# Designing a minibinder against an Rgg regulator

The target is the HTH-type transcriptional regulator Rgg C-terminal domain-containing protein from Tetragenococcus halophilus.

Target sequence: MLPYSLMIILLQEVLKAQNRYTFYRNSDFIFAMALSNCIDRMIIEGDVTNAIKNLRLLNNLTIEITMDGFRLLAKYYEAKVTFLYLDEIKGEEELLNVLTTSQFLGNGQLVDEIKGLID

Starting binder: MTAEERAREALERARSSAPGSEEAYQAYKEIFYELILENGLEEIMRELFPEEYEEAIRILESQ

The two are predicted to dock like this:
């Protein structure tokens, strides 16, 4: 596992490199995966400012329908940040919306994760 | 080598290589690799969104 400060530096470097190397659709999908992993770590560390900042970027990357899995993941992280750190009542409402969507789509792992989080 | 050692070496190569060079590009791909495929950082996608994980792996391995 990377030290948190190093992970942040690496993320900043790949954000800069993305612009220079013009990563096309392949780069967007790869970047969405890297960004999602970093956001998960930011939430674990309680770094709410960085989590929110990077969730905006993830949302912008995941507009297209081929990215719907990352859009669901982004909604989950938004709800989780809100629930854990900002507004528990609003966050629970958002988590329940993600739960319903995950049940409809058959994502059993995310369903179990949300149930564990809200009891 | 640990993931931290690999990432620090790739970062050093990225920063010491001419911008836009093939060497810089390869170093940045290695940094992407450490952010995505190291066990501690890939866990969320593999466990919660396995189809997206498999597609990302296919893309990475095709490059």
């Amino acid at each position: 596992m990377l030290p948190y400060s190093l992970m942040i530096i690496l993320l900043q470097e790949v954000l800069k490199a993305q612009n220079r190397y013009t990563f096309y659709r392949n780069s967007d999908f790869i970047f969405a995966m890297a960004l999602s992993n970093c956001i998960d770590r930011m939430i674990i560390e309680g770094d709410v400012t960085n989590a929110i900042k990077n969730l905006r970027l993830l949302n912008n990357l995941t507009i297209e329908i081929t990215m719907d899995g990352f859009r669901l993941l982004a909604k989950y992280y938004e709800a989780k940040v809100t629930f854990l750190y900002l507004d528990e009542i609003k966050g629970e409402e958002e988590l329940l919306n993600v739960l319903t969507t995950s049940q409809f789509l058959g994502n059993g792992q995310l369903v179990d994760e949300i149930k564990g989080l809200i009891d | 080598m640990t993931a931290e050692e690999r990432a620090r070496e790739a970062l050093e190569r990225a920063r010491s290589s001419a911008p836009g060079s093939e060497e810089a590009y390869q170093a940045y791909k290695e940094i992407f690799y450490e952010l995505i495929l190291e066990n501690g950082l890939e866990e969320i996608m593999r466990e919660l969104f396995p189809e997206e994980y498999e597609e990302a792996i296919r893309i990475l391995e095709s490059q």

All structures and binding effects here are computed, not measured.

## Round 1: A14→F

What happens when A14, in the binder's first helix, becomes phenylalanine? Predicted affinity is higher. Alanine had no steady partner, whereas the ring reaches the target's A17 and Y21, probably burying more nonpolar surface. The binder's Y25 also gains a hydrogen bond to the backbone of target T22. The edit enters the running best.

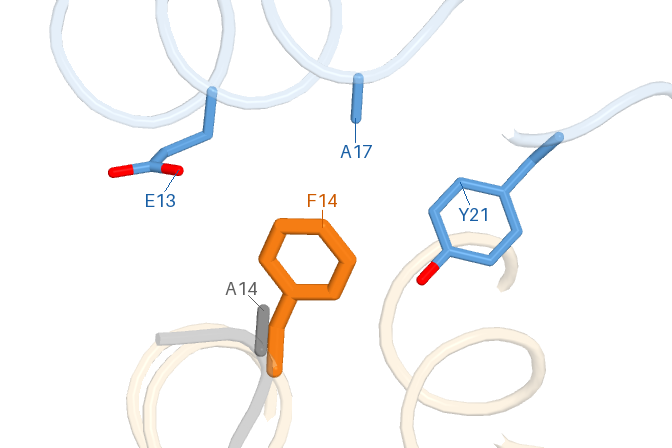
A14→F, with the old side chain gray, the new one orange, and target E13, A17 and Y21 blue. Dashes in these pictures mark polar contacts in a single prediction; the text counts only contacts that most of the models share.

## Round 2: R15→K

Can lysine replace the neighbouring arginine? Predicted affinity is about the same. Arginine's salt bridge with target E13 disappears, and lysine finds no lasting contact, so the bridge seems to contribute little. R15 stays.

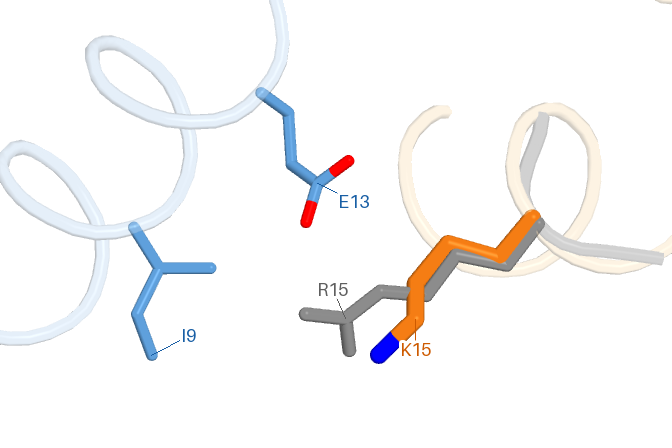
R15→K beside target I9 and E13.

## Round 3: L60→Y

How does tyrosine fare in helix 4? The modelled interaction gets weaker. Leucine rested against the target's F23 and I30, but tyrosine holds neither. Its larger, polar-tipped ring may fit this greasy patch poorly, and L60 is retained.

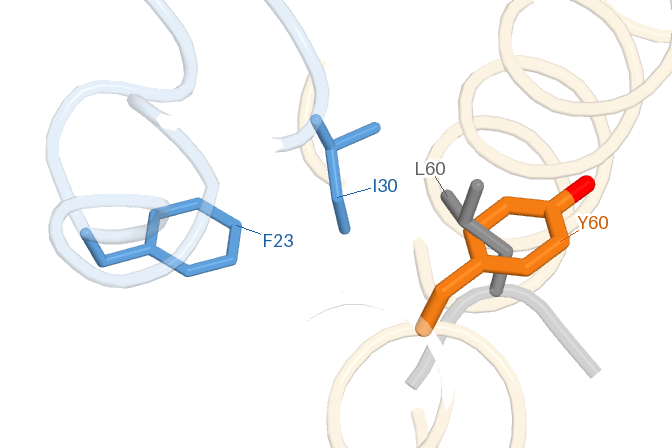
L60→Y with target F23 and I30.

## Round 4: F14→N

Could asparagine serve at position 14? The design is predicted to bind much more weakly. The small amide gives up target A17 and Y21 and only grazes E13, while the bond from binder Y25 is lost. Like round 1, this suggests that a large nonpolar side chain belongs here. F14 stays.

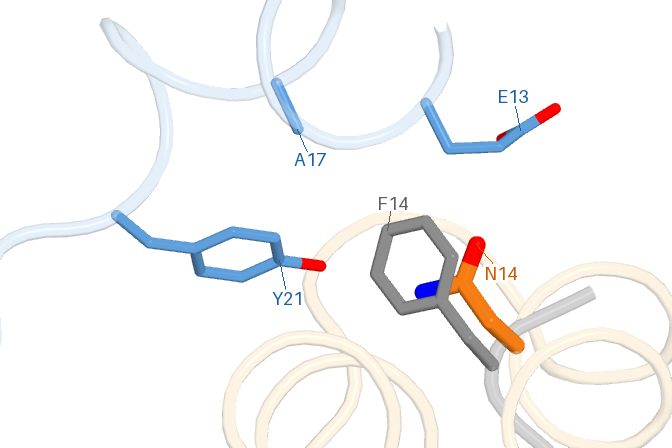
F14→N near target E13, A17 and Y21.

## Round 5: L48→M

What does methionine do in helix 3? The predicted effect is positive. Leucine touched the target's G69 and N107; methionine keeps N107 and trades G69 for L73, Q109 and L110. Its longer, flexible chain probably reaches the two leucines more easily, outweighing hydrogen bonds lost by binder E43 and E47. M48 is carried forward.

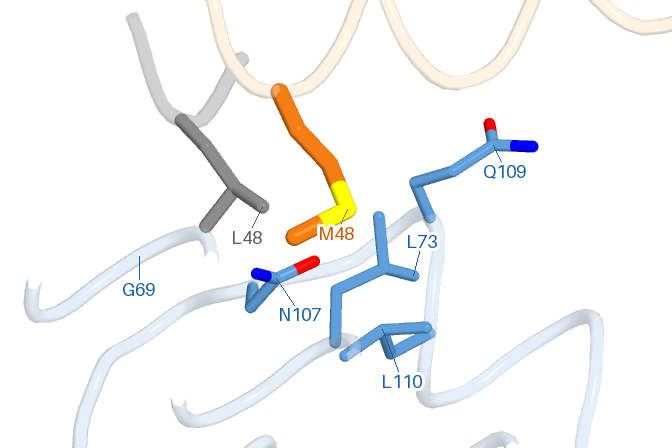
L48→M among target G69, L73, N107, Q109 and L110.

## Round 6: L35→Y/E42→Q

What follows from tyrosine in helix 2 and glutamine in helix 3? Predicted affinity is far lower. L35 lay against target L10 and A34, whereas tyrosine merely brushes L2 and L10. Binder I36 loses its backbone hydrogen bond with target N37, and Q42, replacing a residue without a partner, meets target D40. Poor fit of the bulky ring is plausible, though neither edit is tested alone. Both are dropped.

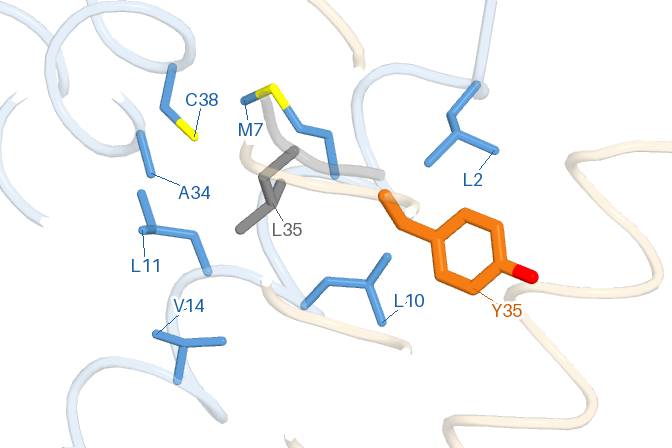
L35→Y with target L2, L10, V14 and A34.

## Round 7: E42→Q/I44→R

And if that glutamine comes with arginine at position 44? The modelled interaction is essentially unchanged. I44 touched target L73 and Q109. Arginine keeps L73, forms salt bridges with D40 and E113, and hydrogen-bonds to Y77, while position 42 remains unengaged. The cost of taking charges out of water, and binder M48's lost contact with target L73 and N107, may cancel the gains. Neither edit is kept.

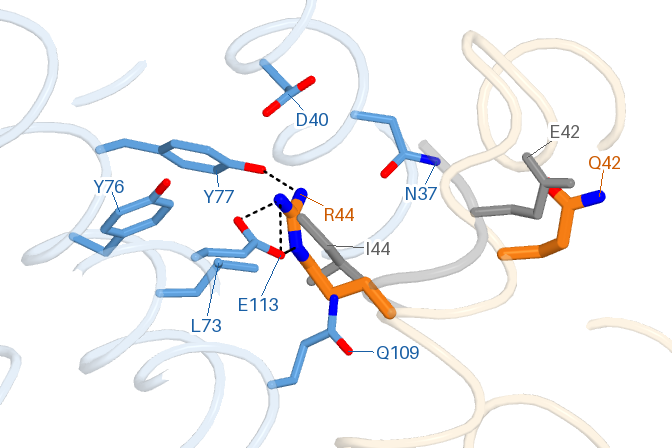
E42→Q/I44→R near target D40, L73, Y77 and E113.

## Round 8: Y28→T

Is threonine enough at position 28, in helix 2? This variant is expected to be a weaker binder. Tyrosine spanned the target's V14, A17, Y21 and F23, and threonine reaches only Y21. It seems too short to cover the patch, so Y28 remains.

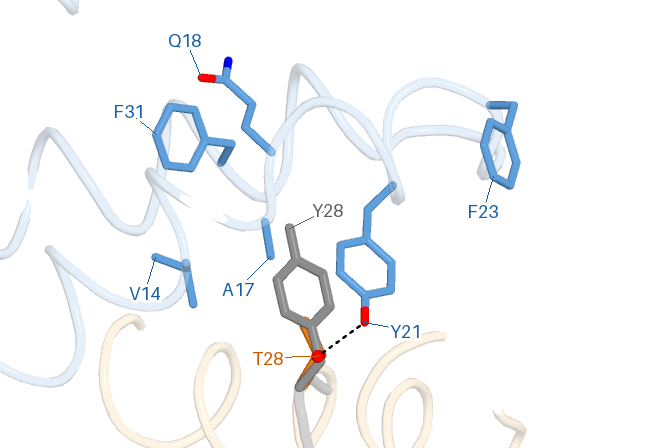
Y28→T facing target V14, A17, Y21 and F23.

## Round 9: I31→V/E52→Y

What about valine in helix 2 with tyrosine in helix 4? The predicted effect is negative. Valine keeps isoleucine's partners, target L10 and V14, and tyrosine adds target F70 to the F29 that glutamate touched. The contacts do not explain the decline, and the pair is set aside.

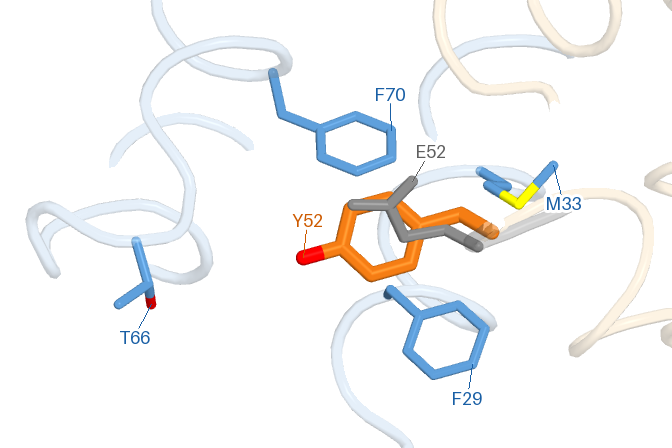
E52→Y beside target F29 and F70.

## Round 10: F32→L/E38→K

How do leucine in helix 2 and lysine in the following loop fare? Predicted affinity is lower. Leucine retains target V14, F23 and I30 but misses F31 and A34, which phenylalanine also reached. Position 38 only skims the target's N-terminus with either residue. The missing ring is the likelier cause, though this pair cannot establish it. Both edits are discarded.

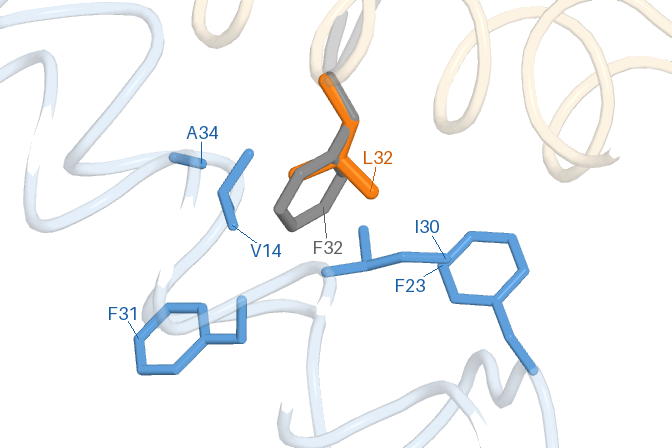
F32→L with target V14, F23, I30, F31 and A34.

## Round 11: L41→N/M45→L

What comes of asparagine in that loop and leucine in helix 3? The design is predicted to bind more tightly. L41 leaned on target D40; N41 makes backbone hydrogen bonds with target N37 and D40, and hydrogen-bonds to E113. L45 keeps methionine's contact with target M33 and adds N37. An amide plausibly suits these polar surroundings, but the credit cannot be divided. Both edits join the running best.

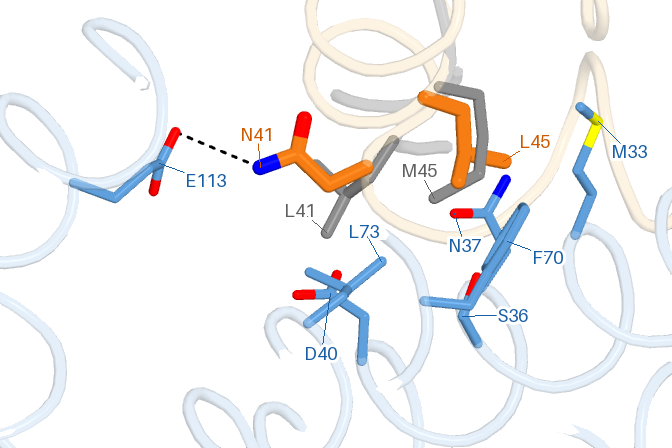
L41→N/M45→L near target M33, N37, D40 and E113.

## Round 12: F32→L

What does leucine at position 32 do alone? The modelled interaction gets weaker. It holds only target V14, losing F23, I30, F31 and A34. With the edit isolated, the inference from round 10 is firmer: this hydrophobic surface seems to need the broad ring. F32 stays.

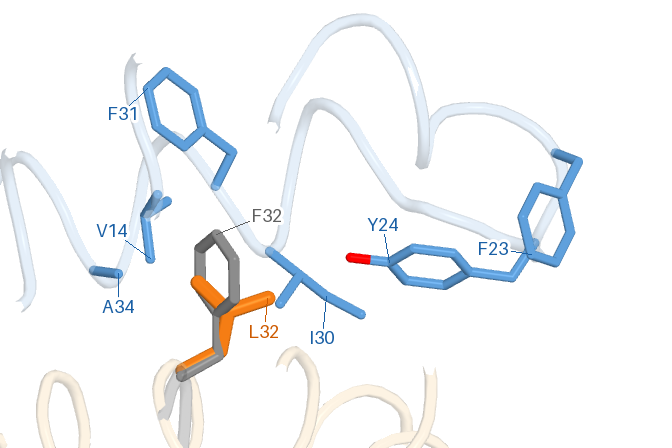
F32→L shown with target V14, F23, I30, F31 and A34.

## Round 13: Y28→H

Can histidine stand in for tyrosine? Predicted affinity is much lower. The smaller, more polar ring keeps target Y21 and F23 but loses V14 and A17. Burying its nitrogens may be costly, although the contacts alone do not explain why it fares worse than threonine did. Y28 is retained.

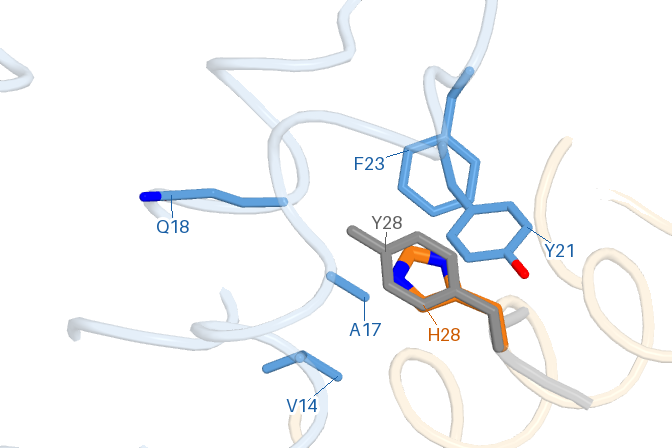
Y28→H near target V14, A17, Y21 and F23.

## Round 14: Y28→F/N39→A

What about phenylalanine there, with alanine in the loop? The result is expected to be a weaker binder. F28 keeps all of tyrosine's partners. A39 still touches target M7 and adds C38, while asparagine's hydrogen bonds with target N37 and R41 give way to a backbone bond with R41. These contacts reveal no clear cause, and neither edit is adopted.

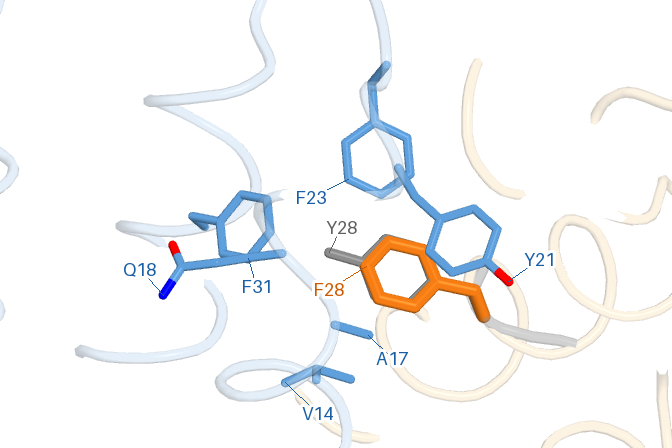
Y28→F against target V14, A17, Y21 and F23.

## Round 15: N39→A/E42→P

Does the same alanine behave differently alongside proline in helix 3? The predicted effect is about neutral. A39 makes the same exchanges as before, and proline, like glutamate, only grazes target N37. Unless proline masks a cost, alanine is tolerated, pointing to tyrosine's missing hydroxyl as the trouble in round 14. The running best is unchanged.

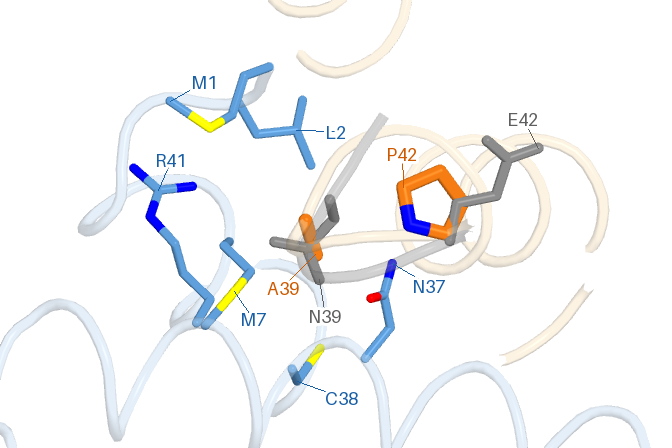
N39→A/E42→P near target M7, N37, C38 and R41.

## Round 16: E43→D/Y53→R

What if helix 3 takes an aspartate and helix 4 an arginine? Predicted affinity hardly moves. Either acid at position 43 sits at the fringe of target Q109, while arginine loosens the contact tyrosine had with target M33. Both positions seem peripheral, and the edits are left behind.

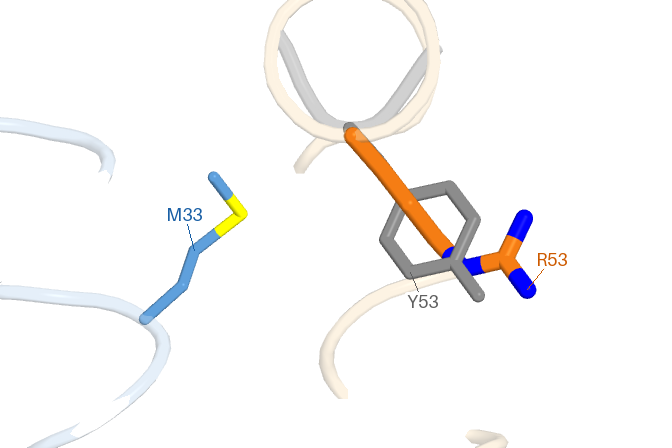
Y53→R beside target M33.

## Round 17: A56→L

Is there room for leucine at position 56, in helix 4? The design is predicted to bind more weakly. Leucine keeps alanine's contact with target I30 and adds M33, but binder N41, L45 and M48 lose contacts with target D40, N37 and N107, respectively. The added bulk may nudge the binder out of position. A56 stays.

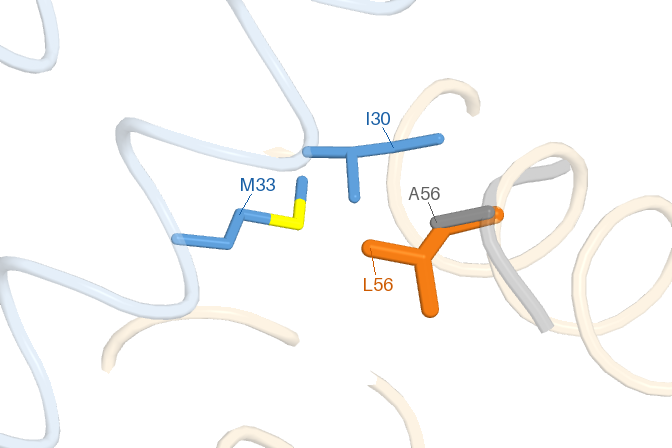
A56→L with target I30 and M33.

## The resulting design

The overall best comes from round 11 and carries A14→F/L41→N/M45→L/L48→M. Its predicted affinity is far higher than the starting binder's, and its interface is modelled with confidence.

Final binder: MTAEERAREALERFRSSAPGSEEAYQAYKEIFYELILENGNEEILREMFPEEYEEAIRILESQ

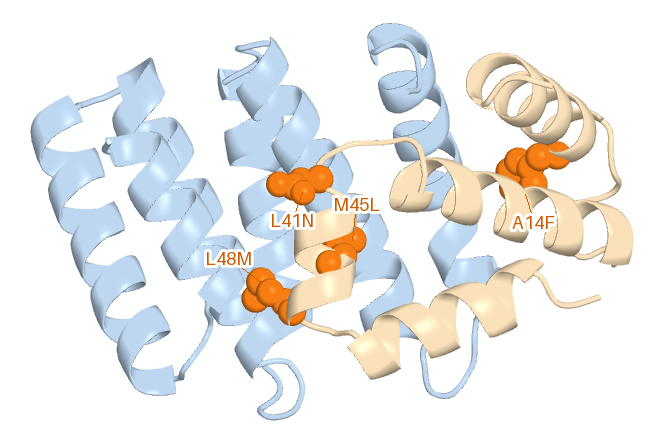
The final complex, with the target pale blue, the binder pale orange, and side chains that differ from the start as orange spheres.

## What this target wants

The predictions favor large aromatic side chains at binder positions 14, 28 and 32, covering the target's V14, A17, Y21, F23, I30 and F31. Phenylalanine suits 14 and 32, and tyrosine suits 28. They also favor leucine at 60, a small residue at 56, and flexible methionine at 48, reaching target L73 and L110. Evidence from paired edits supports keeping leucine at 35 and combining N41, near the target's polar N37, D40 and E113, with L45 against its M33.

The models disfavor smaller or more polar replacements for the central rings, and extra bulk at 56, 60 and probably 35. Salt bridges from positions 15 and 44 show no clear predicted benefit, so a close fit to the hydrophobic surface appears to matter more than added charge pairs.